# Notes on a helical minibinder against the glycine cleavage system H protein

## The surface under the binder

The target is the glycine cleavage system H protein from Taeniidae, a carrier protein that shuttles reaction intermediates between the enzymes of glycine breakdown. The binder is a 74-residue helical minibinder. Structures and binding effects alike are computed here; plausible as they are, none has been measured.

Target sequence: MVLLGIMSRLRWIRQVPSLVSPKTLSVIGTRPMSSLKYTKTHEWIRPEDGTYTIGLSKFATDSIGDVVYVDLPDPGTKLKRGESFGNAESSKATSELFAPISGTVEEINEAVRDKPSLLNKSPENDGWLLKMKPDSSTTSDDLMTGEEYREFLRRDER

Starting binder sequence: MIEEIERLLARIEALLDRIDARPGGEGRKEARRALFEVLKERFRRAKAAGDYVELRRLKRLTEKFVRKLEKALQ

Here is the predicted structure of the unmutated complex.
Amino acid sequence: MVLLGIMSRLRWIRQVPSLVSPKTLSVIGTRPMSSLKYTKTHEWIRPEDGTYTIGLSKFATDSIGDVVYVDLPDPGTKLKRGESFGNAESSKATSELFAPISGTVEEINEAVRDKPSLLNKSPENDGWLLKMKPDSSTTSDDLMTGEEYREFLRRDER
Amino acid sequence: MIEEIERLLARIEALLDRIDARPGGEGRKEARRALFEVLKERFRRAKAAGDYVELRRLKRLTEKFVRKLEKALQ
Repeated sequence: MVLLGIMSRLRWIRQVPSLVSPKTLSVIGTRPMSSLKYTKTHEWIRPEDGTYTIGLSKFATDSIGDVVYVDLPDPGTKLKRGESFGNAESSKATSELFAPISGTVEEINEAVRDKPSLLNKSPENDGWLLKMKPDSSTTSDDLMTGEEYREFLRRDER
Repeated sequence: MIEEIERLLARIEALLDRIDARPGGEGRKEARRALFEVLKERFRRAKAAGDYVELRRLKRLTEKFVRKLEKALQ
């Protein structure tokens, strides 16, 4: 748990006896830190201010091998959850990319398009693929946490 | 299907030549050329092996690539 912004609010509360416990204020006053959520097809999402950033997991990029090309949609493209939005190409195979959520493509990572090896080098950071503005009722609650994803991978390594 | 993929690959090469004659975007040009070489080699192998599943995939990929390259010239 990360306590963003709670320090200043706790200073106020500590000067007056509180009817609300510090633990409750900690939880209420803090949004969870952004963390990756994963699909069974190895895409990740990261919530950001009003958008979601999407990429491929390190496991996926290691499995694909050296990526030579990434096919991405144009900004403004509407995607439904589970819809293919593009491909990552290596000398060995094509890996289809699937939308983790429904929404509209807001931005693509031009750096990955220009230098596909960035996807191999930094798949879960600088090698992000696109940013989406989610549809109004979209949620990521049914996607895997990092812990659940690592367990999923352990079962599938066979 | 083989002749069709051959025509698509020839079209891709012609489109790349036109795009590469423009200044700028050298990273994207390099990536497109790398994909073209990969598609040619996969096609050569799929053709030699009689791999119809791979040939169907390559047809779809080359068709999509042609459309993307034509759009880039617009």

The covered surface has three parts. Strands supply V68, Y69, D71, N87, E89, S90, A93 and T94. Loops add D74, S91 and K92, and a helical stretch adds E110, R113, D114 and P116. It is a mixed surface: acidic groups surround the aromatic ring of Y69 and a small patch of serines, alanine and threonine.

The starting binder meets it with helices 2 and 3. On helix 2, R28 forms salt bridges with target E110 and D114, L35 packs against Y69 and E89, and R42 pairs with E89. On helix 3, F65 lies against Y69, K64 and K68 pair with D71, and K71 pairs with D74. This design is the first reference.

## The E89 strand and the 110–116 helix

The first variant carries R42→M on helix 2 and L61→W on helix 3. It is expected to be a much weaker binder, so the reference stays. In the reference, R42 makes a salt bridge with target E89 and a hydrogen bond to T94, while L61 packs on T94. The model finds no dependable placement for the variant, so its new contacts cannot be read. A likely factor is that methionine has no charge to offer E89, though the tryptophan may matter too.

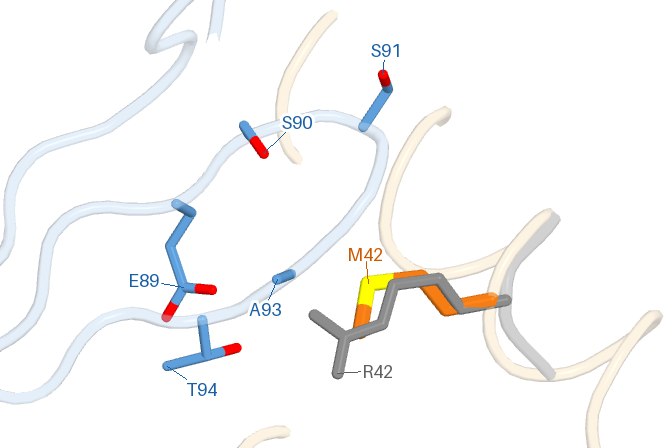
Close-up of R42→M laid onto the earlier design's pose, with the old side chain gray, the new one orange, and target residues E89, S90, S91, A93 and T94 blue. Here and below, any dashes link polar atoms that lie close in one sampled model; a bond that most other predictions lack is treated as absent in the text.

Next come R28→T on helix 2 and K64→Q on helix 3. This variant ranks worse, and the reference is kept. R28 holds target E110 and D114 through salt bridges, despite the like charge of R113 nearby; T28 keeps only a hydrogen bond to D114. K64 loses its salt bridge with D71, and Q64 just grazes N87. The probable reason is lost charge pairing, since both replacements are neutral beside acidic residues. The pair does not show which loss costs more.

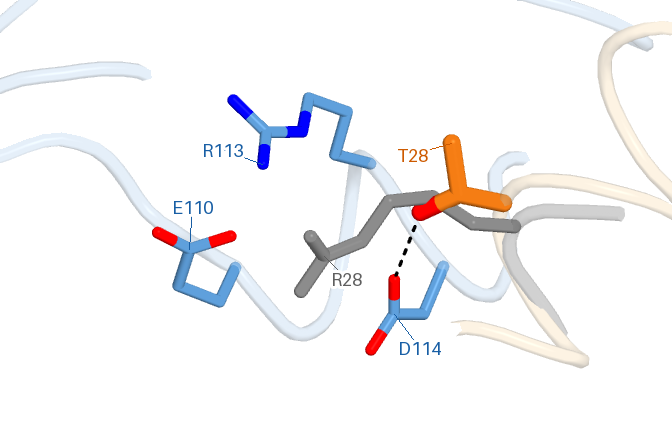
Close-up of R28→T beside target residues E110, R113 and D114.

R28→N is then tried together with L61→G. The variant scores far below the reference, which remains in place. Asparagine is neutral and shorter than arginine, and glycine removes the side chain that packs on target T94. No reliable bound arrangement emerges, so what N28 and G61 would touch is unknown. The loss of R28's charge opposite E110 and D114 may contribute, but the two swaps cannot be separated.

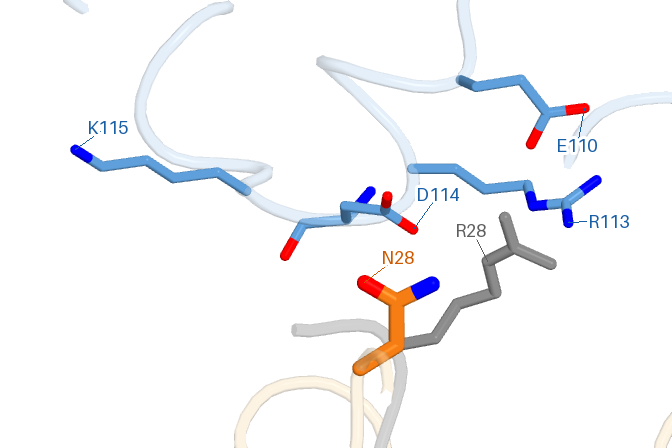
Close-up of R28→N laid onto the earlier design's pose, with target residues E110, R113, D114 and K115.

## The middle of helix 2, over Y69

A31→S on helix 2 is paired with K68→Q on helix 3. This variant ranks better and becomes the reference. A31 only packs on target P116; S31 keeps that packing and adds a hydrogen bond to the backbone of V68. Q68 gives up the salt bridge of K68 with D71 but hydrogen-bonds to Y69 and D71. Nearby, R28 leaves D114 and reaches Y69 and the backbone of V70. The small, polar serine plausibly helps by adding a bond without losing the fit at P116, although the share owed to Q68 is open.

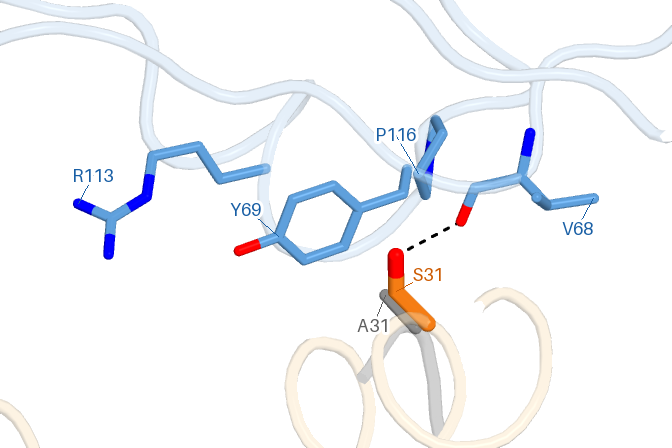
Close-up of A31→S with target residues V68, Y69, R113 and P116.

On that design, R32→Y and L35→Y place two tyrosines on helix 2. The variant is expected to be a stronger binder and is the new reference. R32 had been a positive charge close to target R113; Y32 packs on Y69 instead. Y35 keeps the packing of L35 on Y69 and E89 and adds a hydrogen bond to E89. R28 also swings back to salt bridges with E110 and D114. A fair inference is that tyrosine suits this spot because it offers both an aromatic ring and a polar group. The two swaps are not tested apart.

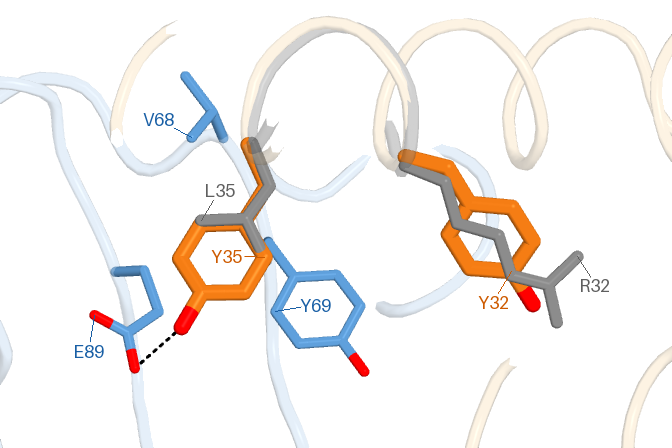
Close-up of L35→Y and R32→Y with target residues V68, Y69 and E89.

## Positions off the contact face

E13→K on helix 1 and A46→Y on helix 2 are made together. This variant scores above the reference and replaces it. Neither position has a steady contact with the target, before or after. Elsewhere, R42 gains hydrogen bonds to the backbones of target S90 and A93, while Q68 loses its bond to D71. The contacts do not explain how such distant swaps would produce the gain, and neither can be credited alone.

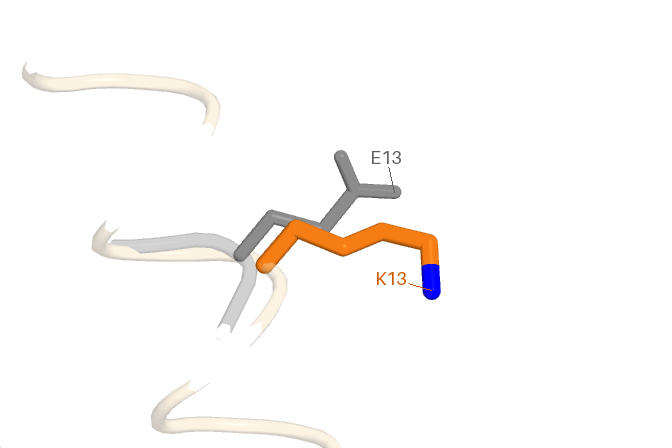
Close-up of E13→K, where no target residue is close enough to be drawn.

## Charged anchors and the aromatic centre

With R28→M on helix 2 and K64→E on helix 3, the variant ranks far worse and the reference holds. R28 has by now a dense set of contacts: salt bridges with target E110 and D114, a side-chain hydrogen bond to the backbone of R113, and a bond between its own backbone and that of D114. M28 retains packing on R113 and a backbone hydrogen bond to D114, but no salt bridge. E64 puts a negative charge close to D71, where K64 had paired with it. Charge probably explains much of the drop: one attraction vanishes and another turns to repulsion.

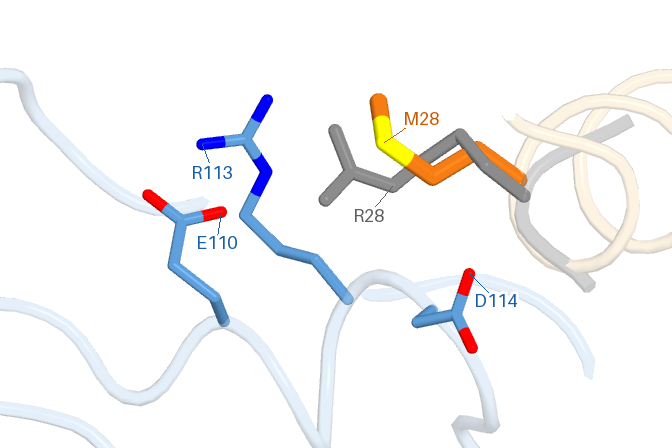
Close-up of R28→M beside target residues E110, R113 and D114.

Y35→R on helix 2 and F65→W on helix 3 follow. The result ranks worse, leaving the reference unchanged. R35 does form a salt bridge with target E89 and still packs on Y69, but it loses the packing of Y35 on V68. At the same time R42 loses its own salt bridge with E89, V38 no longer packs on S90, and W65 has only slight contact with Y69. Q68 regains a bond to D71. The new charge pair may bring little net gain because an existing one disappears; the weaker contact at position 65 is a second candidate.

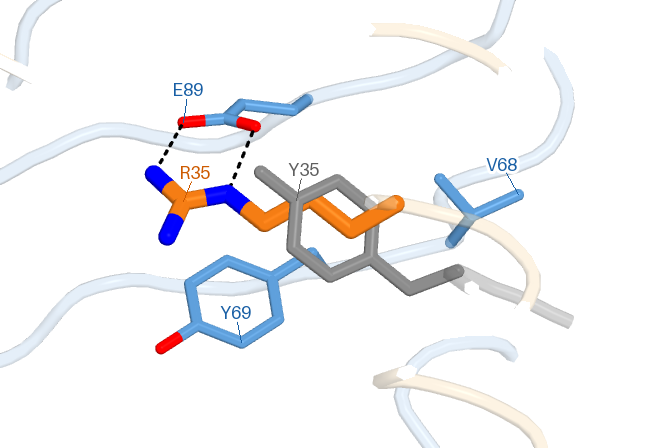
Close-up of Y35→R with target residues V68, Y69 and E89.

The same tyrosine is changed again, Y35→E, along with L61→Y on helix 3. This variant is expected to be a much weaker binder, and the reference stays. Y35 packs on target V68, Y69 and E89 and hydrogen-bonds to E89; L61 makes only light contact with N87, E89 and T94. The variant has no trustworthy modelled position on the target. Glutamate would bring a negative charge towards E89, a likely source of repulsion, but the effect of Y61 is not isolated.

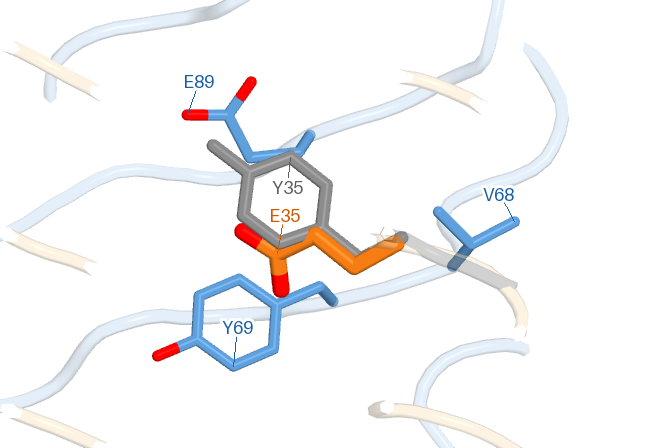
Close-up of Y35→E laid onto the earlier design's pose, with target residues V68, Y69 and E89.

K47→R and A48→E sit near the end of helix 2. The variant scores level with the reference, which is retained. Neither residue has a steady contact with the target in either version. That fits the flat result: arginine keeps the positive charge of lysine, and the added glutamate has no target partner to attract or repel at close range.

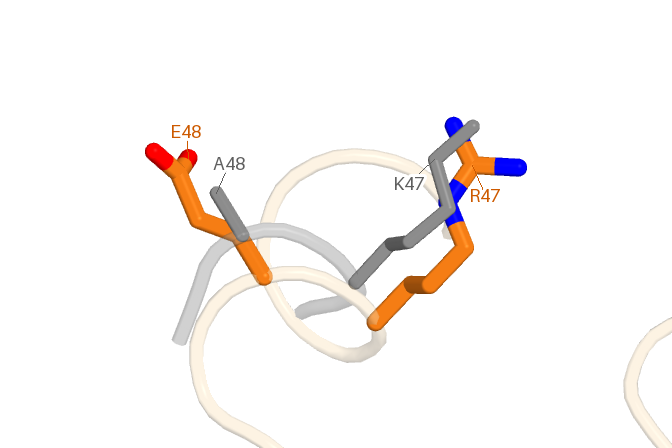
Close-up of K47→R and A48→E, where no target residue is close enough to be drawn.

## Both ends of the acidic rim

R28→Q on helix 2 is combined with K71→W on helix 3. It ranks far below the reference, so nothing is carried forward. Q28 has only faint contact with target R113 and D114, and the salt bridges of R28 are gone. W71 skims D74, which K71 had held by opposite charge. Q68 picks up hydrogen bonds to Y69 and D71, yet these do not offset the predicted loss. Both swaps remove a positive charge facing acidic residues, which is the likeliest common cause.

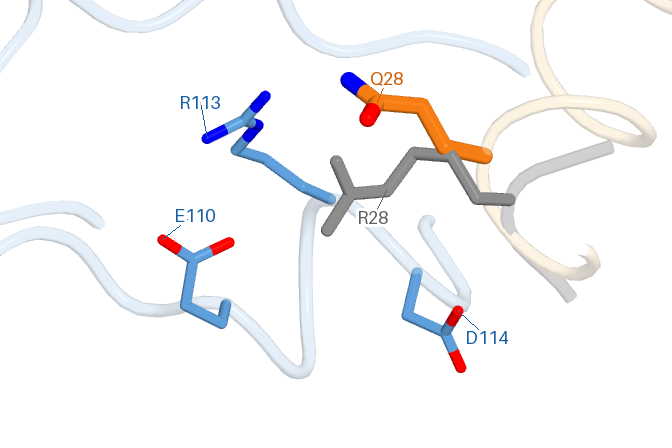
Close-up of R28→Q beside target residues E110, R113 and D114.

R28→N returns, now with K71→E. This variant also scores far below the reference, which stands. N28 keeps a hydrogen bond to target D114 but no salt bridge with it or with E110. E71 faces D74 with a like charge, where K71 had an opposite one. Q68 again gains bonds to Y69 and D71. The loss plausibly reflects weaker attraction at one end and repulsion at the other, in unknown proportions.

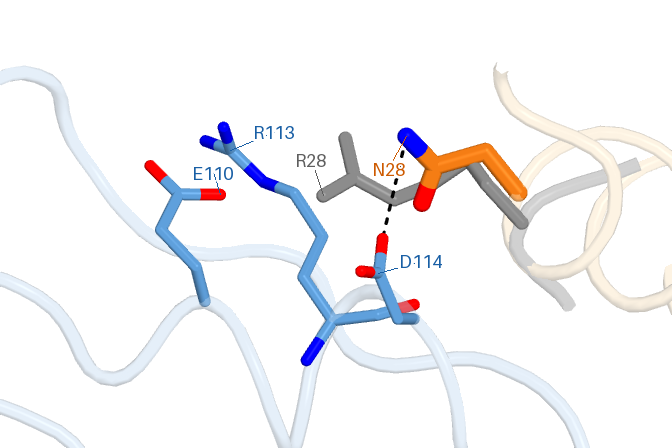
Close-up of R28→N beside target residues E110, R113 and D114.

## The packed core and its neighbours

Y35→M and V38→A both fall on helix 2. The variant is expected to be a much weaker binder, and the reference is unchanged. M35 still packs on target Y69 and E89 but loses V68 and the hydrogen bond to E89. A38 touches S91 and no longer S90. Some contacts appear in exchange: R42 on A93, L61 on E89, and Q68 with Y69. Lost polarity at 35 and lost bulk at 38 are reasonable explanations, though the contacts alone hardly account for so large a drop.

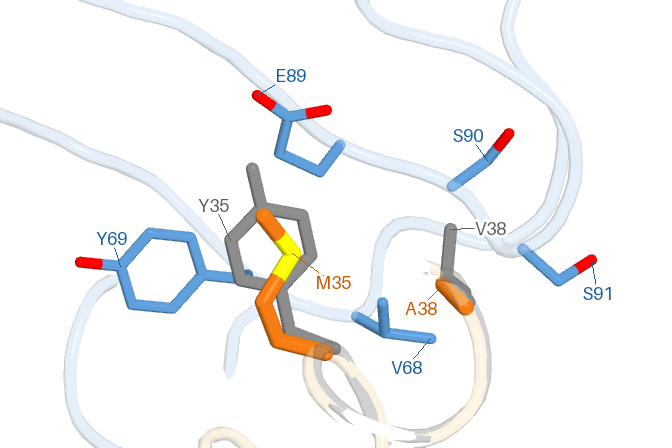
Close-up of Y35→M and V38→A, with the old binder laid onto the new pose and target residues V68, Y69, E89, S90 and S91.

R28→D on helix 2 is joined by F65→M on helix 3. This one ranks far worse, and the reference remains. The model gives no credible docked position, so only the lost features can be discussed. Aspartate would set a negative charge near target E110 and D114, where R28 had made salt bridges, and repulsion there is a probable cause. Methionine also lacks the aromatic ring that F65 lays on Y69, so the blame may be shared.

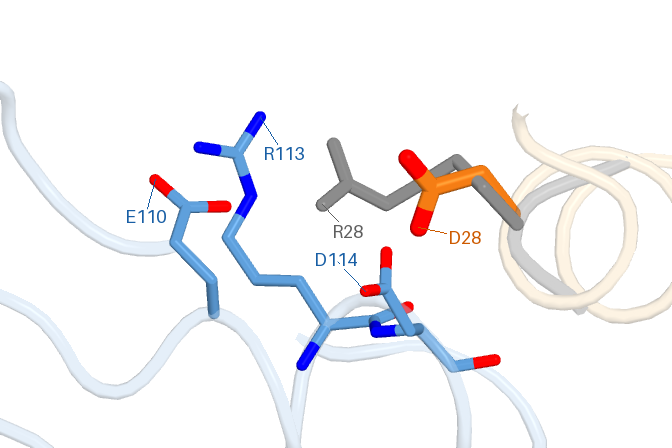
Close-up of R28→D laid onto the earlier design's pose, with target residues E110, R113 and D114.

Y35→N and R42→Y change two helix 2 residues that both meet E89. The variant scores far below the reference, which is kept. R42 had joined a salt bridge with target E89 to hydrogen bonds with T94 and the backbones of S90 and A93. Neither new residue can be assigned contacts, because the predicted placement is too uncertain. Tyrosine cannot replace the positive charge of R42, and asparagine is smaller than Y35 and has no ring; either could contribute.

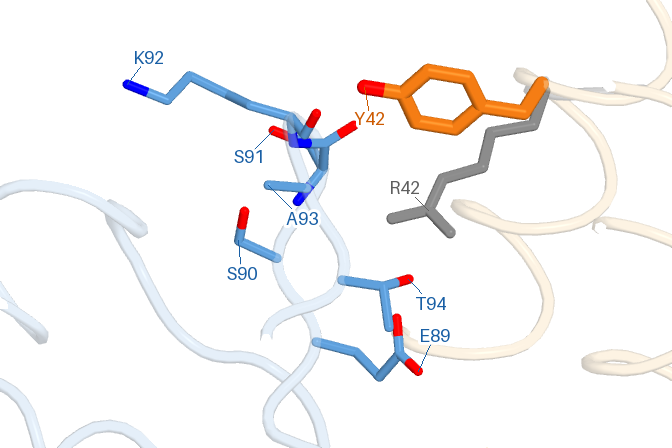
Close-up of R42→Y laid onto the earlier design's pose, with target residues E89, S90, S91, K92, A93 and T94.

R28→M is made once more, this time with S31→L. The variant is expected to be a much weaker binder, so the reference again stays. M28 barely meets target R113 and D114. L31 packs on D114 and P116 but loses the hydrogen bond of S31 to the backbone of V68, and A34 no longer packs on V68. Q68 gains bonds to Y69 and D71. Greasy side chains probably serve poorly here because they cannot replace the charge of R28 or the polar contact of S31.

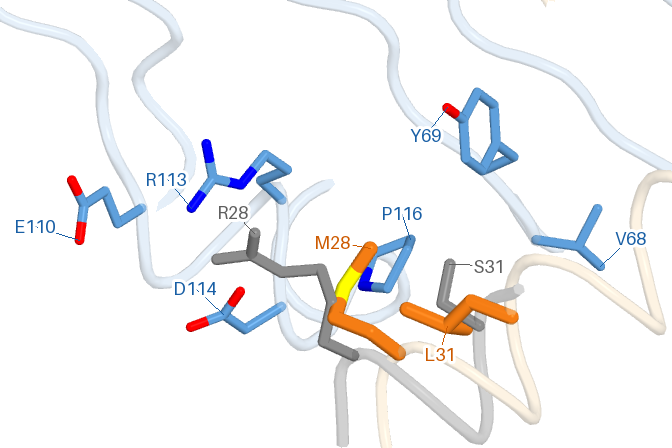
Close-up of S31→L and R28→M with target residues V68, Y69, E110, R113, D114 and P116.

## The finished interface and what this target wants

The best design overall is the reference reached with E13→K and A46→Y. It also carries A31→S, K68→Q, R32→Y and L35→Y, and it is expected to be a far stronger binder than the starting design.

Final binder sequence: MIEEIERLLARIKALLDRIDARPGGEGRKESYRAYFEVLKERFRRYKAAGDYVELRRLKRLTEKFVRQLEKALQ

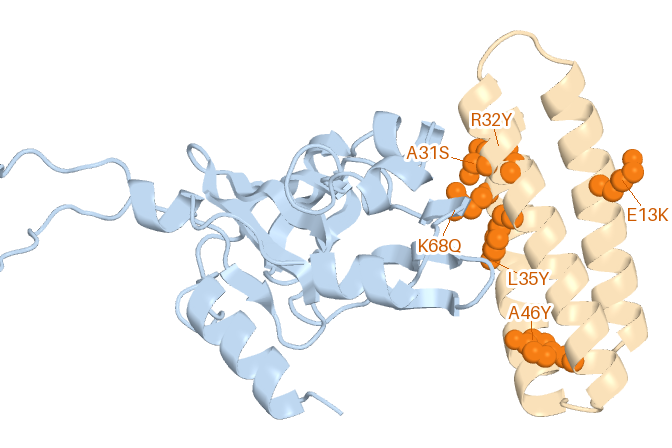
The whole final complex, with the target pale blue, the binder pale orange, and the side chains that differ from the start shown as orange spheres.

The predictions favor a binder that answers the target's acidic residues with positive charge. Position 28 is the clearest case: arginine spans E110 and D114, and every replacement tried, whether neutral, greasy or acidic, ranks worse, though always beside a second swap. Arginine at 42, facing E89, and lysines at 64 and 71, facing D71 and D74, follow the same pattern with the same caution. Acidic residues at these positions are best avoided.

Over Y69, the predictions favor aromatic side chains. Tyrosine at 35 combines packing with a hydrogen bond to E89, and arginine, glutamate, methionine and asparagine all appear there in lower-ranked variants. Tyrosine at 32 and phenylalanine at 65 also lie on Y69, but their separate worth is untested. A larger ring at 65 is no sure improvement.

Where the helix runs close to V68 and P116, a small polar residue looks best: serine at 31 belongs to a better-ranked pair, leucine to a much worse one. Valine at 38 is worth keeping against S90 and S91, and leucine at 61 is a sensible default, though neither is tested alone. Glutamine at 68 is acceptable in place of lysine, but its bonds come and go, and gaining them never rescues a variant that loses its anchors.

Away from the contact face, positions 47 and 48 tolerate change. The swaps at 13 and 46 coincide with a predicted gain that the contacts leave unexplained, so they are better kept as a pair than taken as a rule.